# A nanobody on the helices and strand of a Celeribacter monooxygenase

An arginine projects from a helix of the target, an antibiotic biosynthesis monooxygenase from Celeribacter, and meets a loop of the binder, a 116-residue nanobody. The site continues past a methionine and a proline to a short strand.

Target sequence: MNIQMIETVIFQLAEGATETDLAARAQDLEAYFLTFPGYLGRALYKREDGNWVDQISWADQATMEACDAGFRDHPAAAPYMALVKPESVIMHRTPPIFAKAADLEAA

Starting binder sequence: QLQLVESGGGLVQAGGSLRLSCTASGSTLHAGWFRQGPGKEREFVAYILDYVGFLYYADSVKGRFTISRDNAKNTLYLQMNSLKSEDTAVYYCAALDRSDGDLYVWGKGTRVTVSS

All structures and outcomes here are computed rather than measured, and real binding may differ. Numbering is sequential along each chain and follows no antibody scheme. Each step alters the parent sequence, the best design so far.

## The strand and the neighbouring helix

Step 1 makes the substitutions Y51R and L96F. Binder Y51 rests against target M91 and R93, while L96 grazes target V89. Given this pair, the variant is expected to fall far short of the parent in binding. It cannot be placed reliably, though repulsion between the new arginine and target R93 is one plausible cause.

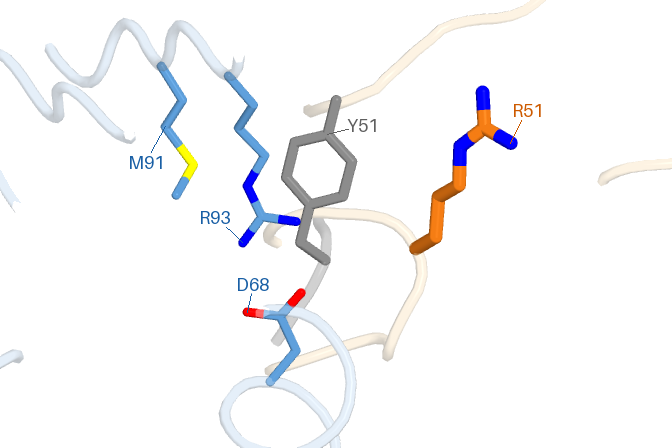
Y51R laid onto the parent's pose near target D68, M91 and R93, with the old side chain gray, the new one orange and target residues blue. The close-ups each come from a single predicted structure, whose polar contacts are dashed; the text follows the consensus of the predictions, so the two can differ.

Step 2 is G53D, at a glycine whose backbone hydrogen-bonds to target R72. When binding is examined, the predicted result is a gain over the parent. The backbone bond persists, and binder F54 now also reaches target A77. A carboxylate probably suits the positive charge of R72. G53D is carried forward.

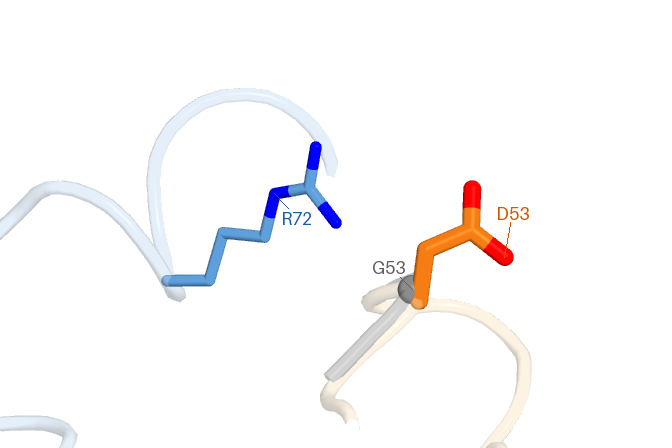
G53D beside target R72.

Step 3 combines D50I, L96A and Y104T. Binder L96 now lies against target I90, while D50 and Y104 only brush target M91 and E87, respectively. This variant may well bind far less tightly than the parent, the prediction says. Neither A96 nor T104 holds a lasting contact. Binder S99 gains a backbone bond to target M91, but H30 loses target V89 and D102 loses its hydrogen bond to target H92. Shorter side chains may leave the strand poorly supported.

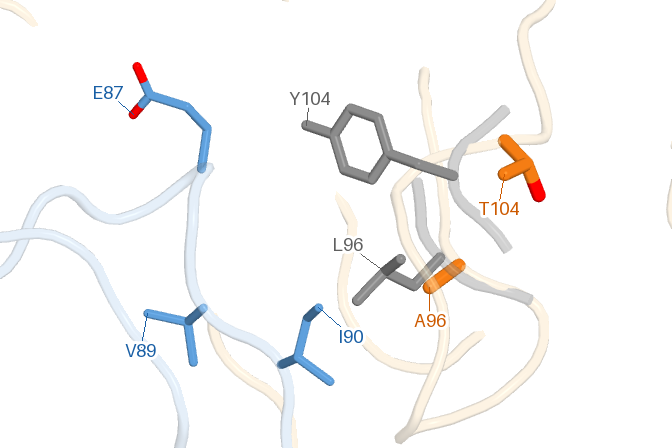
L96A and Y104T near target E87, V89 and I90.

Step 4 introduces Y47H, L96V and G101R. Binder Y47 covers target P86 and E87, L96 meets target I90, and G101 skims that same isoleucine. The computed verdict is a large loss in affinity. No dependable pose emerges. Aromatic rings stack well on proline, so the smaller, more polar histidine is one suspect.

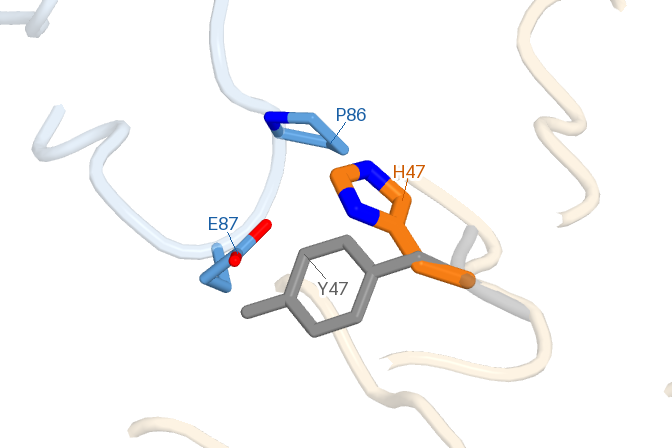
Y47H laid onto the parent's pose beside target P86 and E87.

Step 5 pairs L55P with L96R. Binder L55 scarcely reaches target R72, and L96 sits on target I90. There is reason to expect that the pair makes binding stronger. P55 settles against R72, while R96 keeps the I90 contact and hydrogen-bonds to the backbone of target E87 and V89. Arginine is well suited to exposed carbonyls, and proline may stiffen its loop, but their contributions cannot be separated. Both join G53D in the parent sequence.

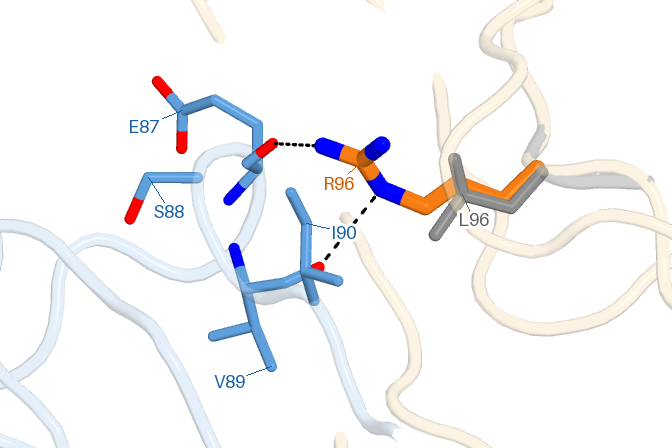
L96R among target E87, S88, V89 and I90.

## The helical face and the proline

Step 6 brings V52M, F54R and P55E. Binder V52 contacts target D68 and F71, F54 lies across target R72, A78 and M81, and P55 also touches R72. With these substitutions, binding is expected to fall well below the parent's. The placement is uncertain, but F54R would put a positive charge beside R72 and over a largely nonpolar patch, which seems unfavourable.

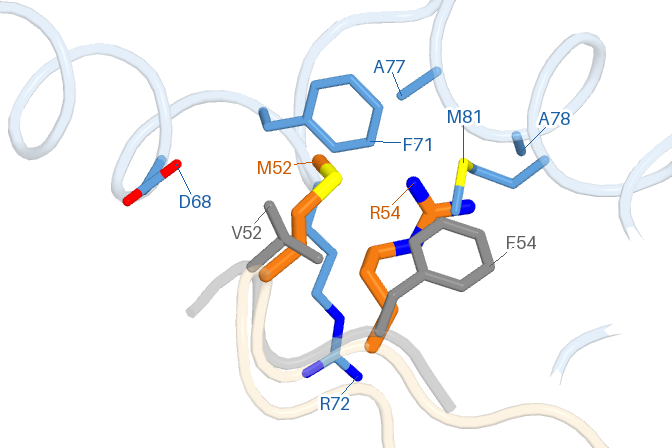
F54R and V52M laid onto the parent's pose near target D68, F71, R72 and M81.

Step 7 tests Y56R and D102R. Binder Y56 leans on target M81 and P86 and hydrogen-bonds to the M81 backbone, while D102 bonds to target H92. For binding, the modelled result is a heavy loss relative to the parent. No trustworthy complex is found, perhaps because two separate polar anchors change together.

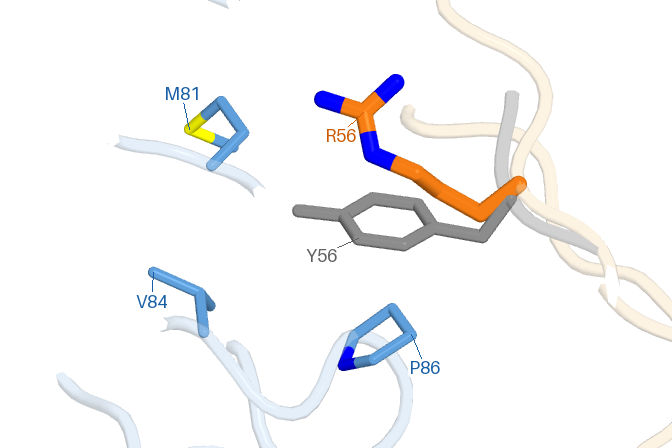
Y56R laid onto the parent's pose by target M81, V84 and P86.

Step 8 makes Y47H, L49H and D53T. Binder Y47 covers target P86 and E87, and L49 touches target V89. In the current parent, D53 has a salt bridge to target R72 as well as its backbone bond. The variant is predicted to bind much less tightly. Its contacts cannot be read with confidence, but threonine cannot form that bridge, and histidine is probably a poor partner for valine.

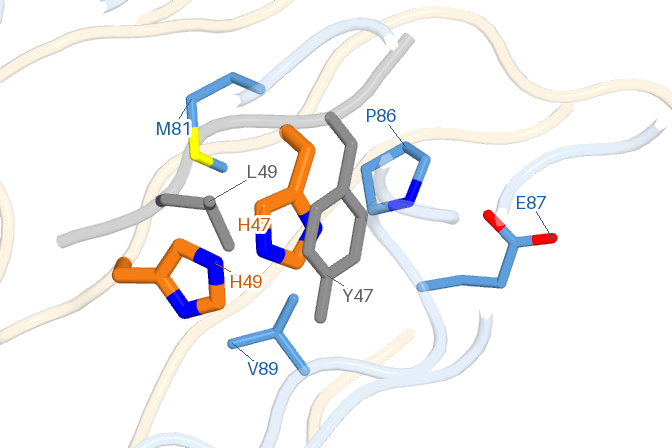
L49H and Y47H near target M81, P86, E87 and V89.

Step 9 applies Y47V, Y51R and P55L. The old residues meet target P86 and E87, M91 and R93, and R72, respectively. The prediction is a steep drop in affinity, with no settled pose. Y51R and the removal of tyrosine 47 have each accompanied such a drop before, although neither has been isolated.

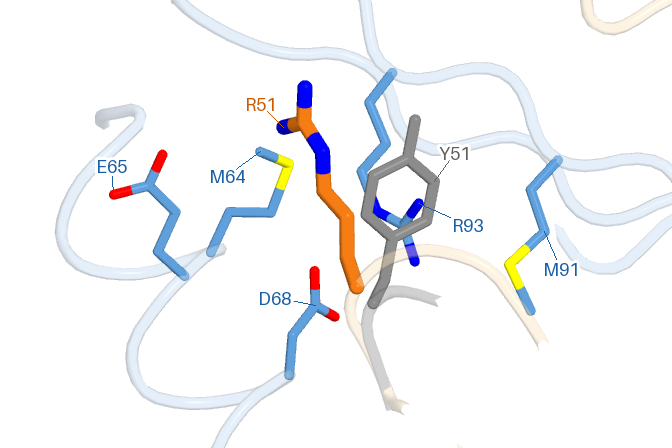
Y51R near target D68, M91 and R93.

## Around the target's M81 and M91

Step 10 comprises H30V, V52F and R96K. Binder H30 touches target V89 and M91, V52 meets target D68 and F71, and R96 holds the target backbone at E87 and V89. We can expect these changes to make binding much weaker. F52 adds a contact with M91, but V30 makes only glancing contacts and K96 keeps just the E87 bond. Binder F34, F44 and D102 also lose their hold on target E87, P86 and H92. Lysine may be unable to span two carbonyls as arginine does.

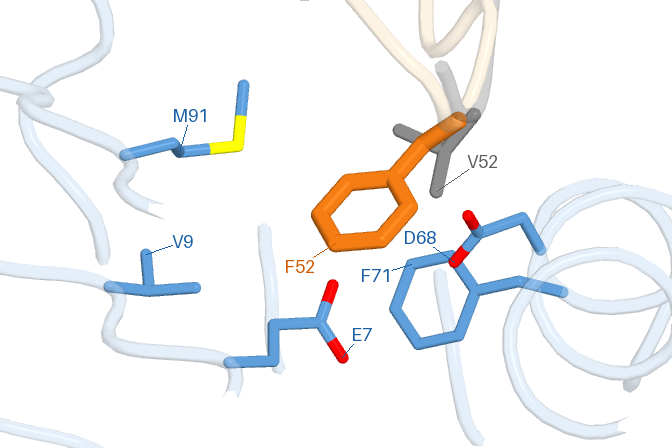
V52F among target E7, V9, D68, F71 and M91.

Step 11 is H30N alone, replacing the ring that lies on target V89 and M91. Given H30N, the variant is expected to roughly equal the parent in binding. Asparagine trades that packing for a hydrogen bond to the V89 backbone, apparently an even exchange. The parent keeps H30.

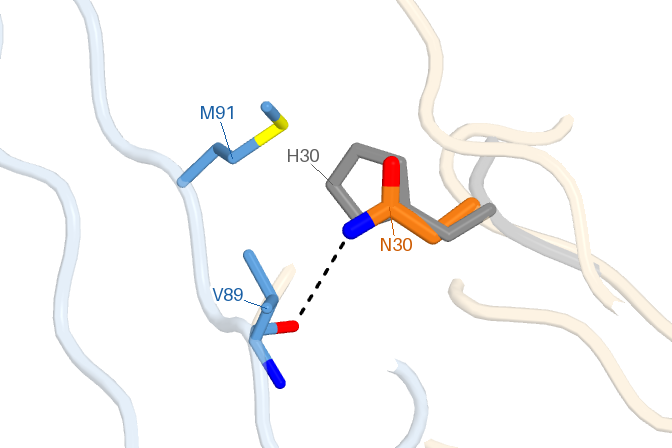
H30N beside target V89 and M91.

Step 12 is F54Q alone, at the ring spanning target R72, A78 and M81. The computed result for binding is a large loss relative to the parent. No reliable pose remains, and here a single substitution is responsible. Flexible, polar glutamine presumably cannot replace a broad aromatic face against methionine and the arginine stem.

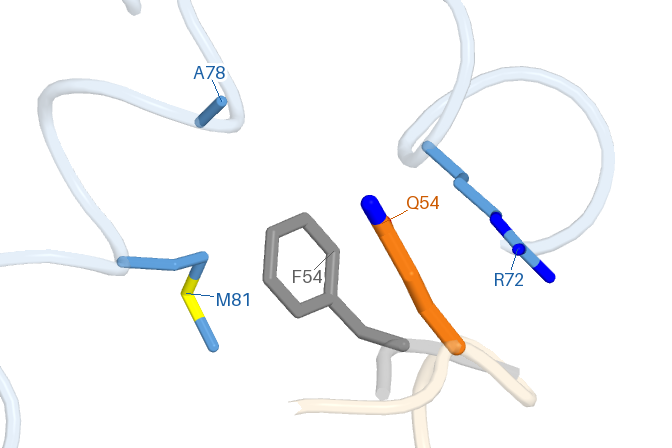
F54Q laid onto the parent's pose by target R72, A78 and M81.

Step 13 exchanges three tyrosines through Y47F, Y51I and Y56W. They cover target P86 and E87, M91 and R93, and M81 and P86, respectively. As modelled, this variant may well bind far less tightly. W56 preserves the old contacts, but F47 loses E87, and I51 trades M91 for target D68. Binder H30, L49 and R96 lose contacts with target M91, V89 and E87, suggesting a general loosening along the strand.

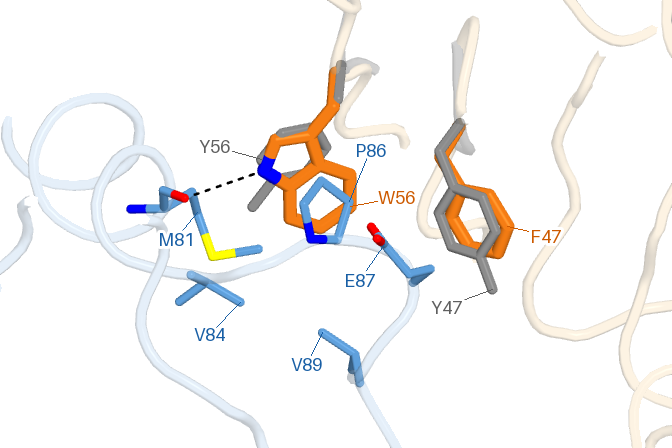
Y56W and Y47F near target M81, P86 and E87.

Step 14 joins H30N, Y51F and Y104R. Binder H30 and Y51 share target M91, and Y104 brushes target E87. The computed verdict is a loss in affinity. N30 and R104 bond to the target backbone at V89 and E87, and F51 packs as tyrosine did, so the contacts do not explain the decline. Since H30N alone is about neutral, suspicion falls on the other two substitutions or on the combination.

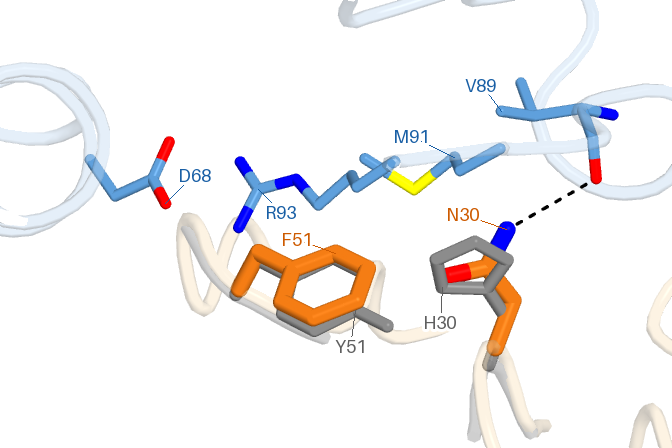
Y51F and H30N near target D68, V89, M91 and R93.

Step 15 couples V52W with Y104R. Binder V52 sits against target D68 and F71, and Y104 is at the fringe of target E87. There is reason to expect binding that is neither clearly stronger nor weaker. W52 adds a hydrogen bond to D68 and reaches target M81 and M91, while R104 bonds to the E87 backbone. The cost of burying these groups may offset the extra contacts. Neither substitution is kept.

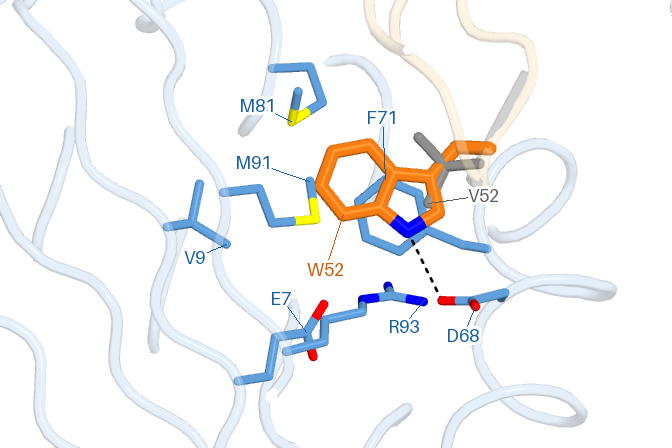
V52W among target D68, F71, M81 and M91.

## Across the site from helix to strand

Step 16 makes V52I, F54Y and D102E. Binder V52 meets target D68 and F71, F54 spans target R72, A78 and M81, and D102 bonds to target H92. Given these substitutions, the variant is expected to surpass the parent in binding. I52 keeps the same partners, Y54 gives up A78, and E102 retains the hydrogen bond while resting against target I90 and H92. Glutamate's extra reach may help, though no change is tested alone. All three enter the parent sequence.

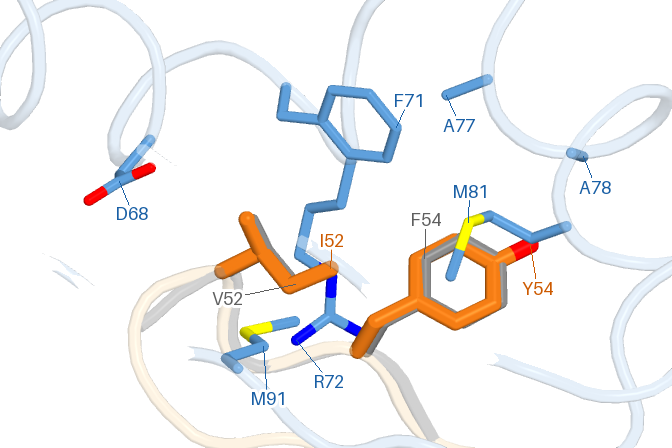
F54Y and V52I near target D68, F71, R72 and M81.

Step 17 tries H30N, Y51F and the reversion Y54F. Binder H30 touches target V89 and M91, Y51 target M91 and R93, and Y54 target R72 and M81. The predicted result for binding is a loss relative to the parent. N30 bonds to the V89 backbone, F51 keeps its partners and F54 regains target A78, so the contacts show no obvious defect. H30N and Y51F also occur together in step 14, which suggests that the Y51 hydroxyl matters, at least alongside N30.

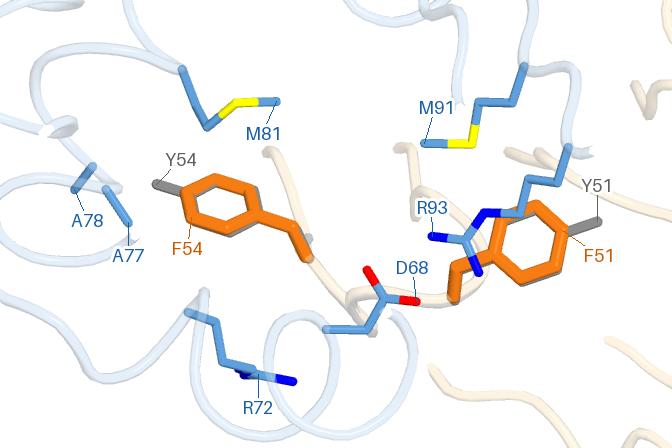
Y54F and Y51F near target R72, A78, M81, M91 and R93.

Step 18 introduces Y51W, P55Y and E102L. Binder Y51 lies on target M91 and R93, P55 on target R72, and E102 on target I90 and H92. This variant is predicted to bind far less tightly. W51 bonds to target E7 and spreads onto target V9, D68 and V89, but binder H30 loses M91, Y55 hardly meets R72, and L102 cannot bond to H92. The larger ring may crowd its neighbours while other anchors weaken.

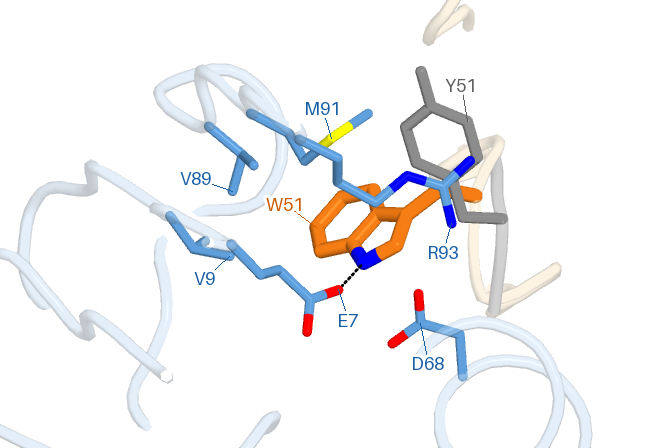
Y51W among target E7, V9, D68, V89, M91 and R93.

## The whole interface

The best design is that of step 16, which carries V52I, G53D, F54Y, L55P, L96R and D102E. It is predicted to bind far better than the starting nanobody, and its interface is modelled with confidence.

Final binder sequence: QLQLVESGGGLVQAGGSLRLSCTASGSTLHAGWFRQGPGKEREFVAYILDYIDYPYYADSVKGRFTISRDNAKNTLYLQMNSLKSEDTAVYYCAARDRSDGELYVWGKGTRVTVSS

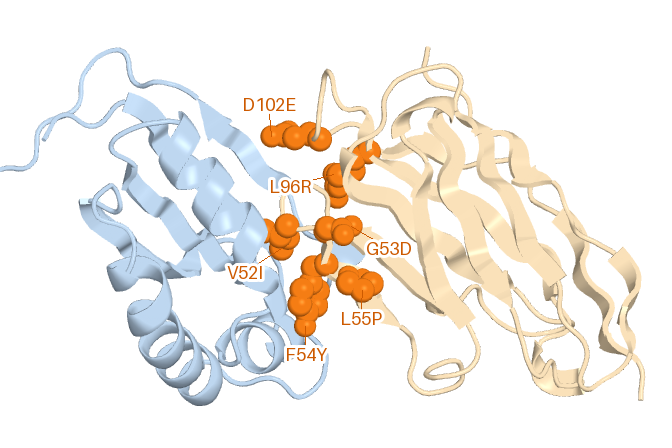
The final complex, with the target pale blue, the binder pale orange and side chains that differ from the start as orange spheres.

On the helical face, the predictions favour surrounding target R72 with an acid at binder position 53, an aromatic ring at 54 and proline at 55. Position 52 suits a branched hydrophobic residue against target D68 and F71, although tryptophan appears tolerated. Tyrosines at 47 and 56 cover target P86, supported by binder F34 and F44 at target E87 and P86.

Along the strand, they favour leucine at 49 against target V89, tyrosine at 51 over target M91 and R93, and histidine or asparagine at 30. Arginine at 96 engages the exposed target backbone, and an acid at 102 hydrogen-bonds to target H92.

The clearest thing to avoid is replacing the ring at 54 with a flexible polar chain. Evidence from combined substitutions also argues against arginine at 51 or 56, smaller residues at 47 or 96, and removal of the acid at 102. Added bulk can create more contacts without improving predicted binding.